# Nanobody variants against a putative Se/S carrier protein-like domain

The target was the putative Se/S carrier protein-like domain-containing protein from the Terrabacteria group.

Target sequence: MPLRKKPACVIAFSSTSAAMAAEACFQERGLPGRIIPLPREISEGCGLSWKADPKDEEALTKALDDAGIAYDRTYLVTI

Starting nanobody, numbered sequentially along the chain: QVQLQESGGGLVQAGGSLRLSCAASGNIADIDLVGWYRQAPGKEREFVAAIMSSGRTYYADSVKGRFTISRDNAKNTVYLQMNSLKPEDTAVYYCASDYDDYWGQGTQVTVSS

Here is the predicted structure of the unmutated complex.
């Protein structure tokens, strides 16, 4: 597997509990992605985030909105 | 490139311990992050723990206080020490590096009641 950077959607959370709630929500809905530590390329905060393909961003944020799960914001980064 | 190989799984009784290894084929110092994930039958893969090259660690709430992730750069290996194992910890465990989407075969952990 090449370790080549590629564009990703990264959703940052204000708390660990929010990130864990998001993981459960996405799993229940069959949505793609996984938890990663907040990448260094994002200069704000420490914590957990959700990494996914950019094409999935709208589905992910809609699921969070529908479930009432707060997130900080989304980032489009090359990682 | 660096490849990761999981090992150390097995059958253990509840309350027991296991140590999983994630061995790198290349220089693990080139990997900023190594994480462990697990997938139980009929469930989605979920986050377990991660360690950064800086040494900072992260844990899922379900494993805090029971699992410890550590990194041995001299051996090019990341370890997951699993104590106080529960049947709910039964899963195939995978390690992954640097936000990569590649998944190996994993290592099976089975905790009997």
């Amino acid at each position: 597997m090449p370790l080549r950077k590629k564009p990703a959607c990264v959703i940052a959370f204000s708390s660990t509990s929010a990130a864990m709630a998001a993981e459960a929500c996405f799993q229940e809905r069959g949505l793609p992605g996984r938890i990663i530590p907040l990448p260094r390329e994002i200069s704000e905060g420490c914590g957990l985030s959700w990494k996914a393909d950019p094409k999935d961003e709208e589905a992910l944020t809609k699921a969070l909105d529908d479930a009432g799960i707060a997130y900080d914001r989304t980032y489009l980064v090359t990682i | 490139q660096v490849q990761l190989q999981e090992s150390g799984g097995g059958l253990v009784q509840a309350g027991g311990s296991l140590r999983l290894s994630c061995a790198a084929s290349g220089n693990i110092a080139d990997i900023d992050l190594v994480g462990w994930y697990r997938q139980a039958p009929g469930k989605e893969r979920e986050f377990v723990a991660a360690i950064m090259s800086s040494g900072r660690t992260y844990y899922a709430d379900s494993v805090k206080g029971r699992f410890t992730i550590s990194r041995d750069n001299a051996k090019n290996t990341v370890y997951l020490q699993m104590n106080s194992l529960k049947p709910e910890d039964t899963a195939v465990y995978y390690c992954a590096s640097d936000y990569d989407d590649y998944w190996g075969q994993g290592t099976q952990v089975t905790v009997s009641s």

All structures and binding effects described here were predicted by computation, and none was measured in the laboratory.

## The CDR loops at target Pro37 and Arg34

Variant 1 was p.Leu33Gln/p.Tyr58Asp/p.Tyr99Trp. In the starting nanobody, the initial parent, Leu33 (CDR1) rested on target Pro37, and Tyr58 (CDR2) covered target Pro37, Gly47 and Leu48. Tyr99 (CDR3) lay against target Ile36, Pro39, Lys51 and Ile79, its backbone hydrogen-bonding to Arg34 and Lys51. The variant ranked far lower and had no reliable pose. Polar replacements probably suited the nonpolar Pro37 surface poorly.

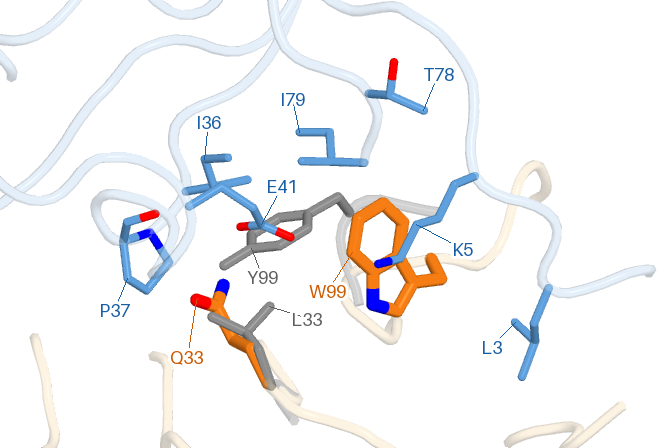
Mutations p.Leu33Gln/p.Tyr99Trp, laid onto the parent's pose near target Ile36, Pro37 and Ile79, with old side chains gray, new ones orange and target residues blue. The close-ups each come from a single predicted structure, whose polar contacts are dashed; the discussion ignores those that don't recur across predictions.

Variant 2, p.Tyr58Lys/p.Tyr99Leu/p.Asp100Glu, replaced the same tyrosines along with CDR3 Asp100, whose backbone bonded to target Arg34. It underperformed badly in silico. No dependable placement emerged, and the loss of aromatic packing was only a plausible cause.

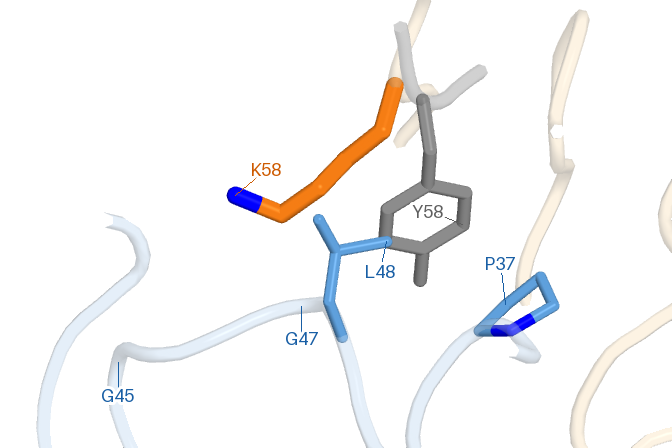
Mutation p.Tyr58Lys beside target Pro37, Gly47 and Leu48.

In variant 3, p.Ala50Val/p.Tyr58His/p.Asp101Ser, the changes involved Ala50 (CDR2) and Tyr58, both on target Pro37, and Asp101 (CDR3), salt-bridged to target Lys6 and Lys51. The combination was computed to be unfavorable, and its pose was uncertain. Crowding by valine, histidine's smaller polar ring or the lost charge could each have contributed.

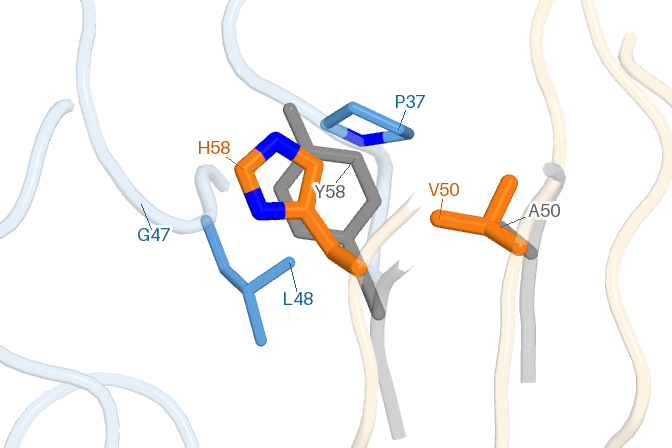
Mutations p.Ala50Val/p.Tyr58His near target Pro37, Gly47 and Leu48.

Variant 4 carried p.Leu33Met alone, at the leucine touching target Pro37. It outperformed the parent in silico and replaced it. Met33 contacted target Ile36 as well as Pro37, suggesting that a longer, flexible nonpolar chain fitted this surface better, even though binder Asp32 now sat near the like-charged target Glu41.

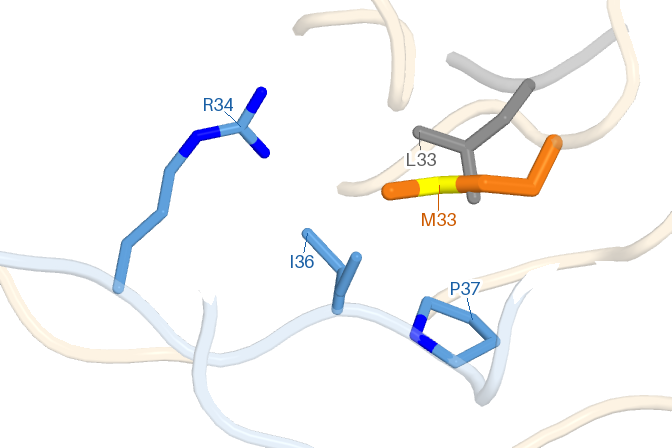
Mutation p.Leu33Met with target Arg34, Ile36 and Pro37.

## CDR2 and the target loop around Arg40

Variant 5 combined p.Met52Tyr/p.Tyr59Glu/p.Asp100Ser. In CDR2, Met52 had leaned on target Pro37 and Tyr59 had grazed target Thr16, while Asp100 made its backbone bond to target Arg34. The variant ranked lower. Tyr52 touched target Pro37 and Cys46 and hydrogen-bonded to the backbone of Leu38 and Gly47, and Glu59 and Ser100 preserved the old contacts. However, binder Met33 lost target Ile36 and binder Tyr58 lost target Pro37, so the new ring may have displaced its neighbors.

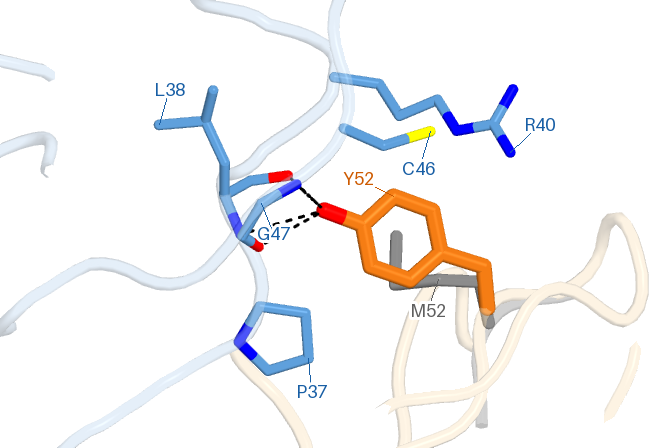
Mutation p.Met52Tyr among target Pro37, Leu38, Cys46 and Gly47.

Variant 6 isolated p.Met52Tyr, at the methionine on target Pro37. This was computed to be strongly unfavorable, with no trustworthy pose. A rigid ring apparently fitted worse than methionine, although the contacts did not explain why variant 5 had suffered less.

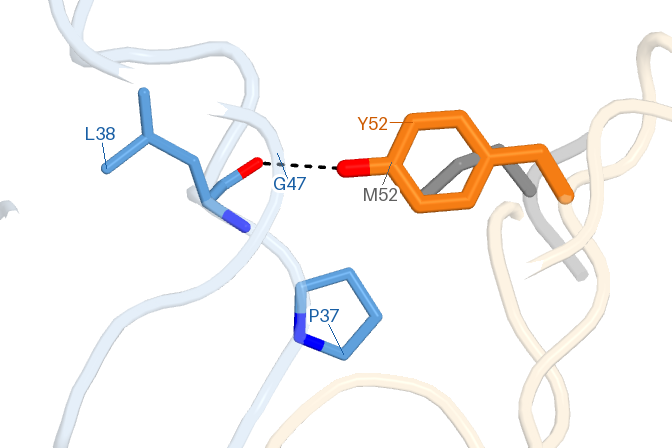
Mutation p.Met52Tyr near target Pro37, Leu38 and Gly47.

Variant 7 was p.Asp32Glu/p.Ser53Asp/p.Arg56Asn. Asp32 (CDR1) had formed a salt bridge with target Arg40 while lying near Glu41. In CDR2, Ser53 had no stable contact and Arg56 touched target Cys46. The variant ranked higher and became the parent. Asp53 took over the salt bridge, Glu32 lay along target Arg40 and bonded to its backbone, and Asn56 made no lasting contact. Pairing the arginine without an acid close to target Glu41 probably helped, though no mutation was tested separately.

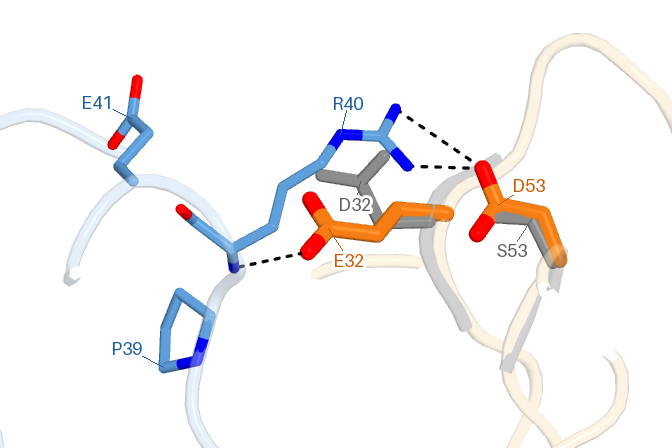
Mutations p.Asp32Glu/p.Ser53Asp with target Pro39, Arg40 and Glu41.

Variant 8, p.Tyr58Val/p.Asp98Pro/p.Asp100Tyr, altered the tyrosine over target Pro37, Gly47 and Leu48, plus CDR3 Asp98 and Asp100, which respectively brushed and backbone-bonded target Arg34. It fell far below the parent in the ranking and could not be placed with confidence. Valine may have been too short, and proline may have distorted CDR3.

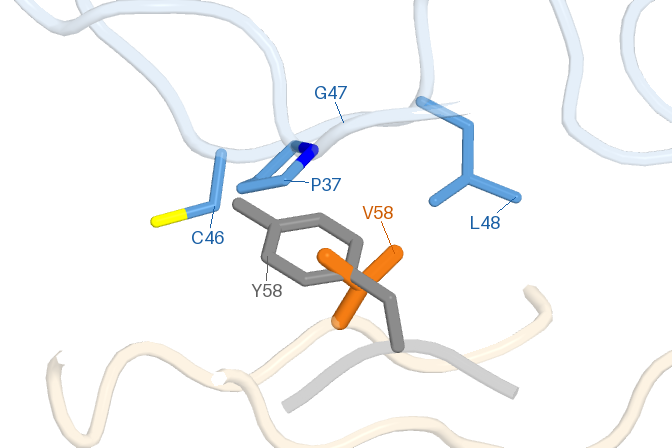
Mutation p.Tyr58Val beside target Pro37, Gly47 and Leu48.

With p.Met52Arg/p.Asp98Gly/p.Asp100Ser, variant 9 changed the methionine on target Pro37 and the same aspartates by target Arg34. It ranked about level with the parent, which was retained. Arg52 bonded to the backbone of target Leu38 but approached the positive Arg40, and the backbones of Gly98 and Ser100 bonded to target Arg34. Binder Met33 lost target Ile36, and binder Asp101 lost a salt bridge to target Arg34. Gains and losses seemed to cancel.

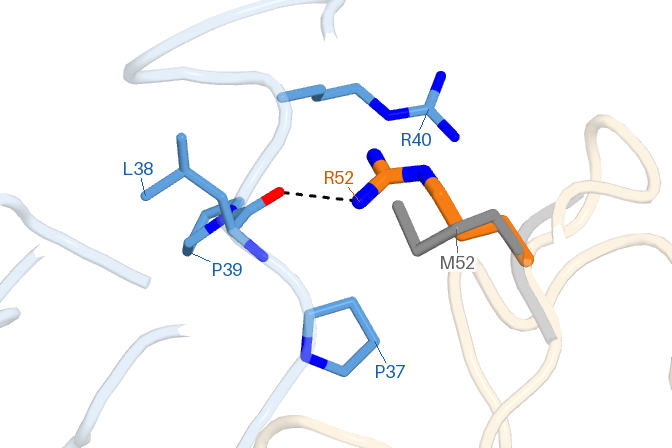
Mutation p.Met52Arg near target Pro37, Leu38 and Arg40.

Variant 10 introduced only p.Tyr58Arg, at the ring spanning target Pro37, Gly47 and Leu48. It underperformed in silico. Arg58 kept target Gly47 and Leu48 and bonded to the Gly47 backbone, but left Pro37. The hydrogen bond apparently could not replace a flat ring against proline.

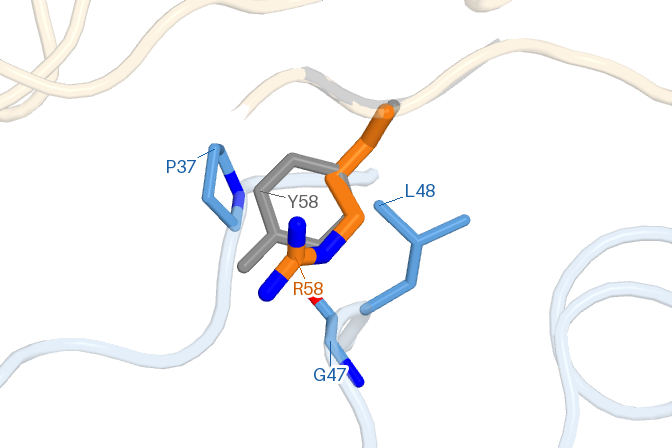
Mutation p.Tyr58Arg with target Pro37, Gly47 and Leu48.

Variant 11, p.Met52Phe/p.Tyr58Lys/p.Asp100Trp, replaced Met52 and Tyr58 on target Pro37 and Asp100 at target Arg34. The set was computed to be highly unfavorable and gave no credible pose. This was consistent with the earlier costs of a ring at binder position 52 and a positive chain at 58.

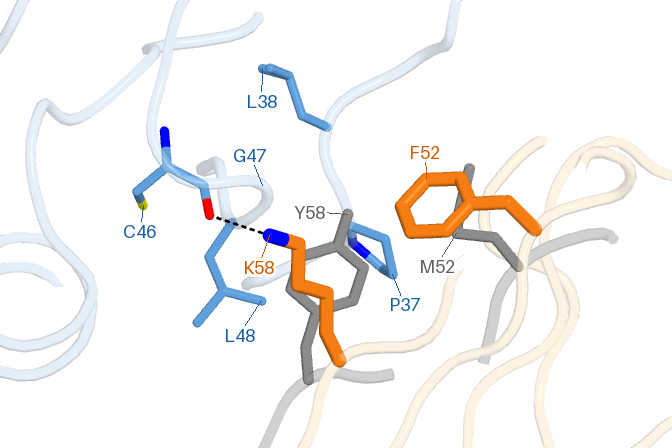
Mutations p.Met52Phe/p.Tyr58Lys near target Pro37, Leu38, Gly47 and Leu48.

In variant 12, p.Glu32Phe removed the glutamate that lay along target Arg40 and bonded to its backbone. The result ranked lower. Phe32 still touched the arginine, but it offered neither the hydrogen bond nor a complementary charge, which likely accounted for the drop.

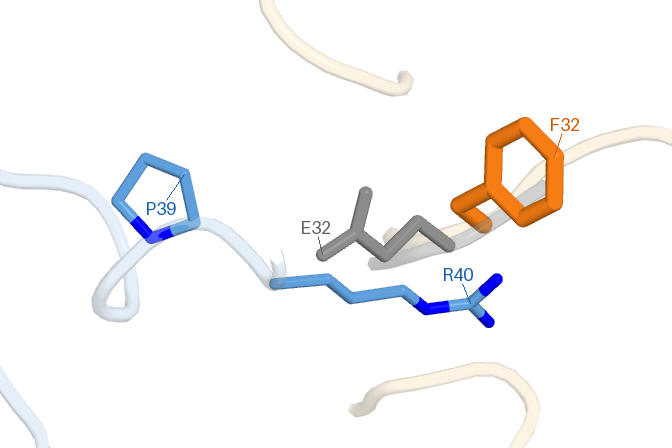
Mutation p.Glu32Phe beside target Pro39 and Arg40.

## CDR3 at target Ile36 and Lys51, and the CDR2 surface

Variant 13 was p.Tyr99Met. The tyrosine had nestled among target Ile36, Pro39, Lys51 and Ile79, with a backbone bond to Lys51. The mutation was computed to be roughly neutral and was not kept. Met99 only skimmed target Arg4, Arg34 and Lys51, binder Asp101 lost its bridge to target Arg34, and binder Glu32 neared target Glu41. The backbone of binder Asp98 now bonded to target Lys51, so the loop may have compensated by shifting.

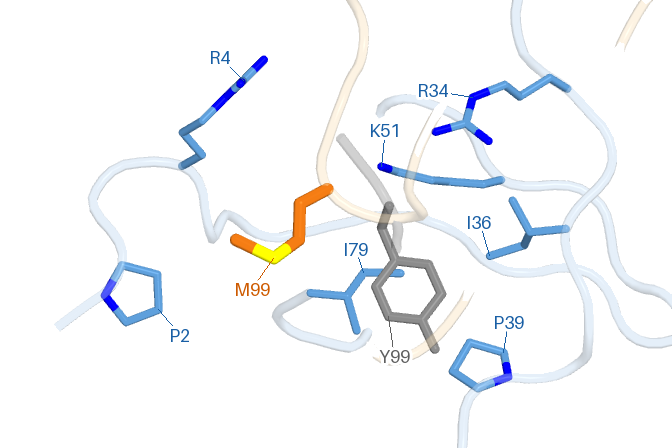
Mutation p.Tyr99Met with target Arg34, Ile36, Pro39, Lys51 and Ile79.

Variant 14, p.Glu32Arg/p.Tyr99Lys/p.Asp100Glu, changed Glu32 at target Arg40, Tyr99 between target Ile36 and Ile79, and Asp100 at target Arg34. It underperformed the parent in silico. Arg32 paired with target Glu41 but lay against the like-charged Arg40, Lys99 moved to target Leu3, and Glu100 lost the backbone bond. Binder Asp98 picked up target Ile36 and Lys51. Adding positive charge near basic target residues was a likely liability.

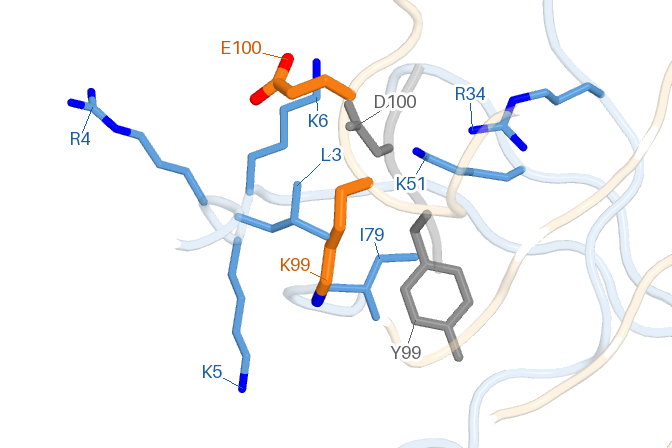
Mutations p.Tyr99Lys/p.Asp100Glu near target Leu3, Arg34, Lys51 and Ile79.

Variant 15 carried p.Met33Gln/p.Tyr58Gln/p.Asp101Tyr. Met33 and Tyr58 had shared target Pro37, and Asp101 had bridged target Arg34 and Lys51. It ranked below the parent. Gln33 lost target Ile36, Gln58 lost target Pro37, and Tyr101 lay on target Arg4. Binder Asp100 traded its backbone bond to target Arg34 for a salt bridge, and binder Lys64 bonded to target Thr16. These gains apparently did not offset thinner packing and the lost hydrogen bonds of binder Glu32 and Tyr37 to target Arg40 and Arg34, respectively.

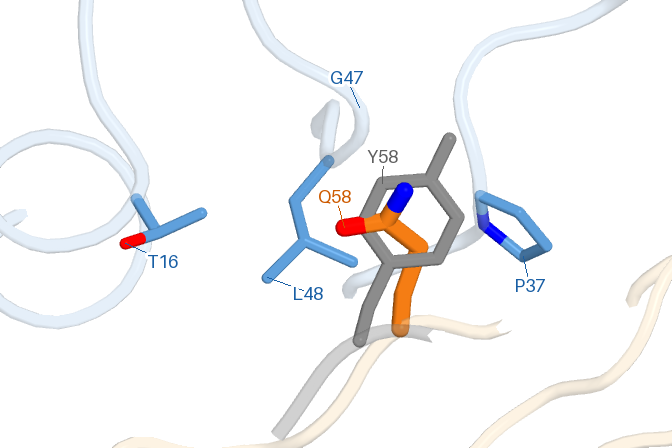
Mutation p.Tyr58Gln with target Thr16, Pro37, Gly47 and Leu48.

Variant 16 was p.Asp30Leu/p.Tyr58Met/p.Asp100Thr. Asp30 (CDR1) had no persistent contact, Tyr58 covered target Pro37, Gly47 and Leu48, and Asp100 backbone-bonded target Arg34. The computed effect was unfavorable. Leu30 remained unengaged and Thr100 kept the bond, but Met58 missed target Gly47 and binder Met33 lost target Ile36. A nonpolar chain perhaps could not match the ring's breadth.

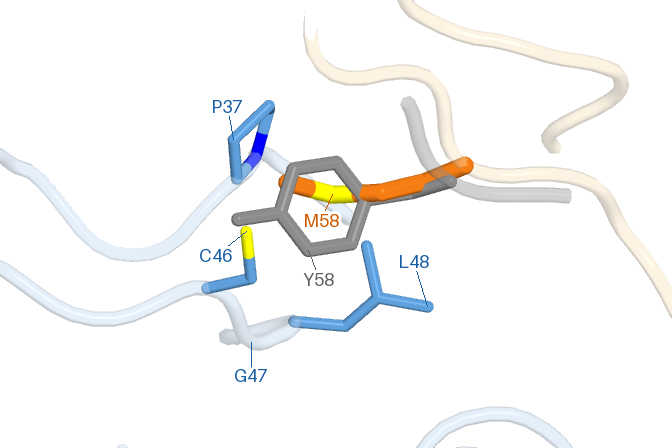
Mutation p.Tyr58Met beside target Pro37, Gly47 and Leu48.

In variant 17, p.Tyr99Thr shortened the residue lying among target Ile36, Pro39, Lys51 and Ile79. Its rank was essentially unchanged, and the parent stayed. Thr99 touched only target Ile79, and the surrounding contacts shifted as in variant 13, including the backbone bond from binder Asp98 to target Lys51. The ring seemed dispensable when the loop could readjust.

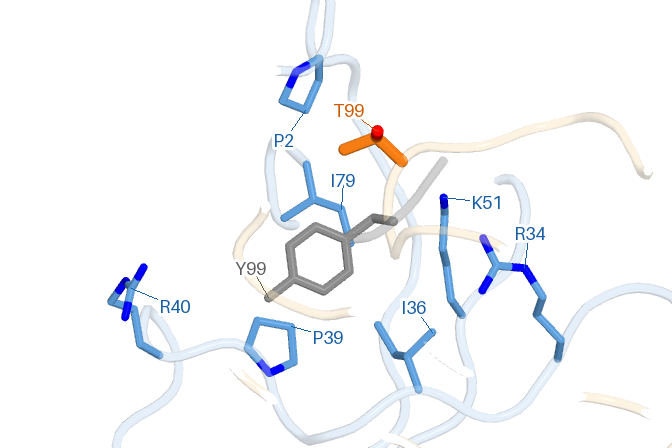
Mutation p.Tyr99Thr with target Ile36, Pro39, Lys51 and Ile79.

Variant 18, p.Tyr59Lys/p.Tyr99Glu/p.Asp100Pro, altered Tyr59, at the edge of target Thr16, together with Tyr99 and Asp100, whose backbones held target Lys51 and Arg34, respectively. It underperformed by a wide margin in silico. Lys59 stayed peripheral, Glu99 merely grazed target Arg4 and Arg34, and Pro100 rested on target Lys6. Both backbone attachments disappeared, as did the bridge from binder Asp101 to target Lys51. Proline, which lacks a backbone NH, may have unseated the loop.

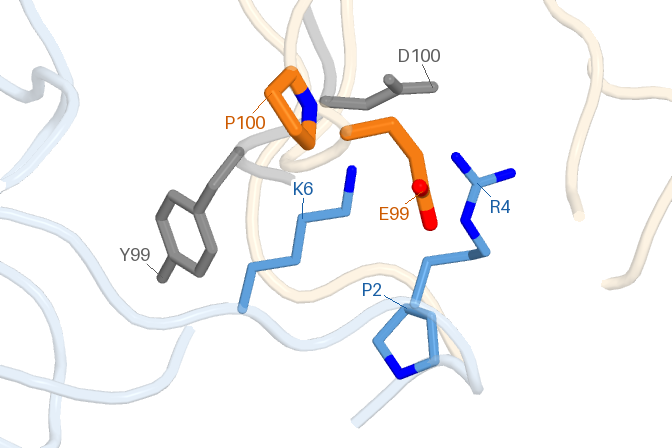
Mutations p.Tyr99Glu/p.Asp100Pro near target Pro2, Arg4 and Lys6, with the parent laid onto the variant's pose.

Variant 19 combined p.Ile28Ser/p.Tyr58Phe/p.Asp98Ile. Ile28 (CDR1) had no consistent contact, Tyr58 covered target Pro37, Gly47 and Leu48, and Asp98 lightly touched target Arg34. The variant ranked higher and was carried forward. Ser28 bonded to the backbone of target Met1, and Phe58 preserved the ring's contacts. Ile98 backbone-bonded target Arg34 and covered Ile36 and Pro37, while binder Tyr102 reached target Leu3. Binder Glu32 lost target Arg40, and binder Met33 lost target Ile36. The new nonpolar packing was a plausible benefit, but individual contributions remained unresolved.

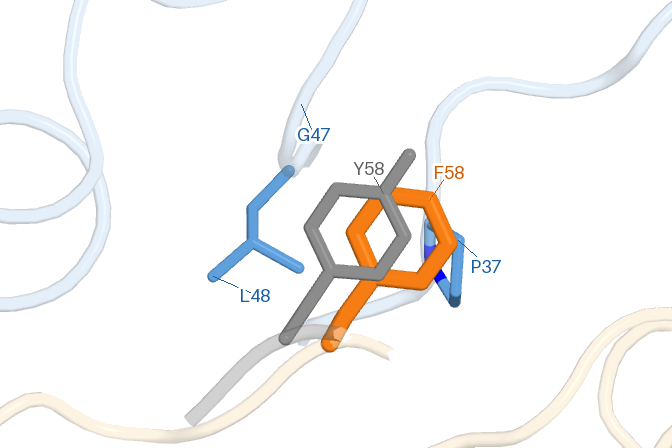
Mutation p.Tyr58Phe with target Pro37, Gly47 and Leu48.

## The interface as a whole

Variant 19 was the best design overall, ranking far above the starting nanobody with a confidently predicted interface. It carried p.Ile28Ser/p.Asp32Glu/p.Leu33Met/p.Ser53Asp/p.Arg56Asn/p.Tyr58Phe/p.Asp98Ile.

Final sequence: QVQLQESGGGLVQAGGSLRLSCAASGNSADIEMVGWYRQAPGKEREFVAAIMDSGNTFYADSVKGRFTISRDNAKNTVYLQMNSLKPEDTAVYYCASIYDDYWGQGTQVTVSS

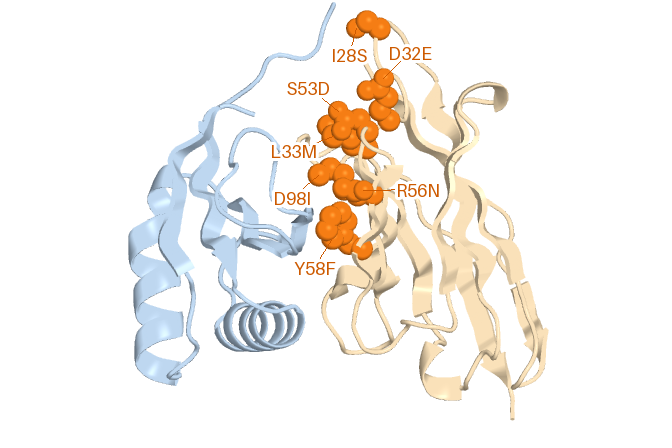
The whole final complex, with the target pale blue, the binder pale orange and side chains that differ from the start as orange spheres.

The predictions favored nonpolar cover for target Ile36, Pro37, Gly47 and Leu48, supplied by binder Ala50, Met52, Phe58 and Ile98. Binder position 58 did best with tyrosine or phenylalanine, and every variant with another residue there ranked lower. Position 52 favored a flexible chain over a ring. Methionine at 33 helped when introduced, though it was not among the final contacts.

Around target Arg34, Arg40 and Lys51, the predictions favored acidic partners and backbone hydrogen bonds. Binder Asp53 paired with target Arg40, binder Asp101 paired with target Arg34 and Lys51, and the backbone of binder residues 97 to 100 held those last two residues. Binder Tyr99 tolerated methionine or threonine despite its extensive packing. Framework Tyr37, Phe47 and Trp103 contacted target Arg34, Ile35 and Leu48 but were never varied.

The predictions argued against a ring at binder position 52, loss of the six-membered ring at 58, and phenylalanine in place of Glu32. Less firmly, since these appeared only in combinations, they disfavored proline at 98 or 100 and added positive charge facing the target's basic residues.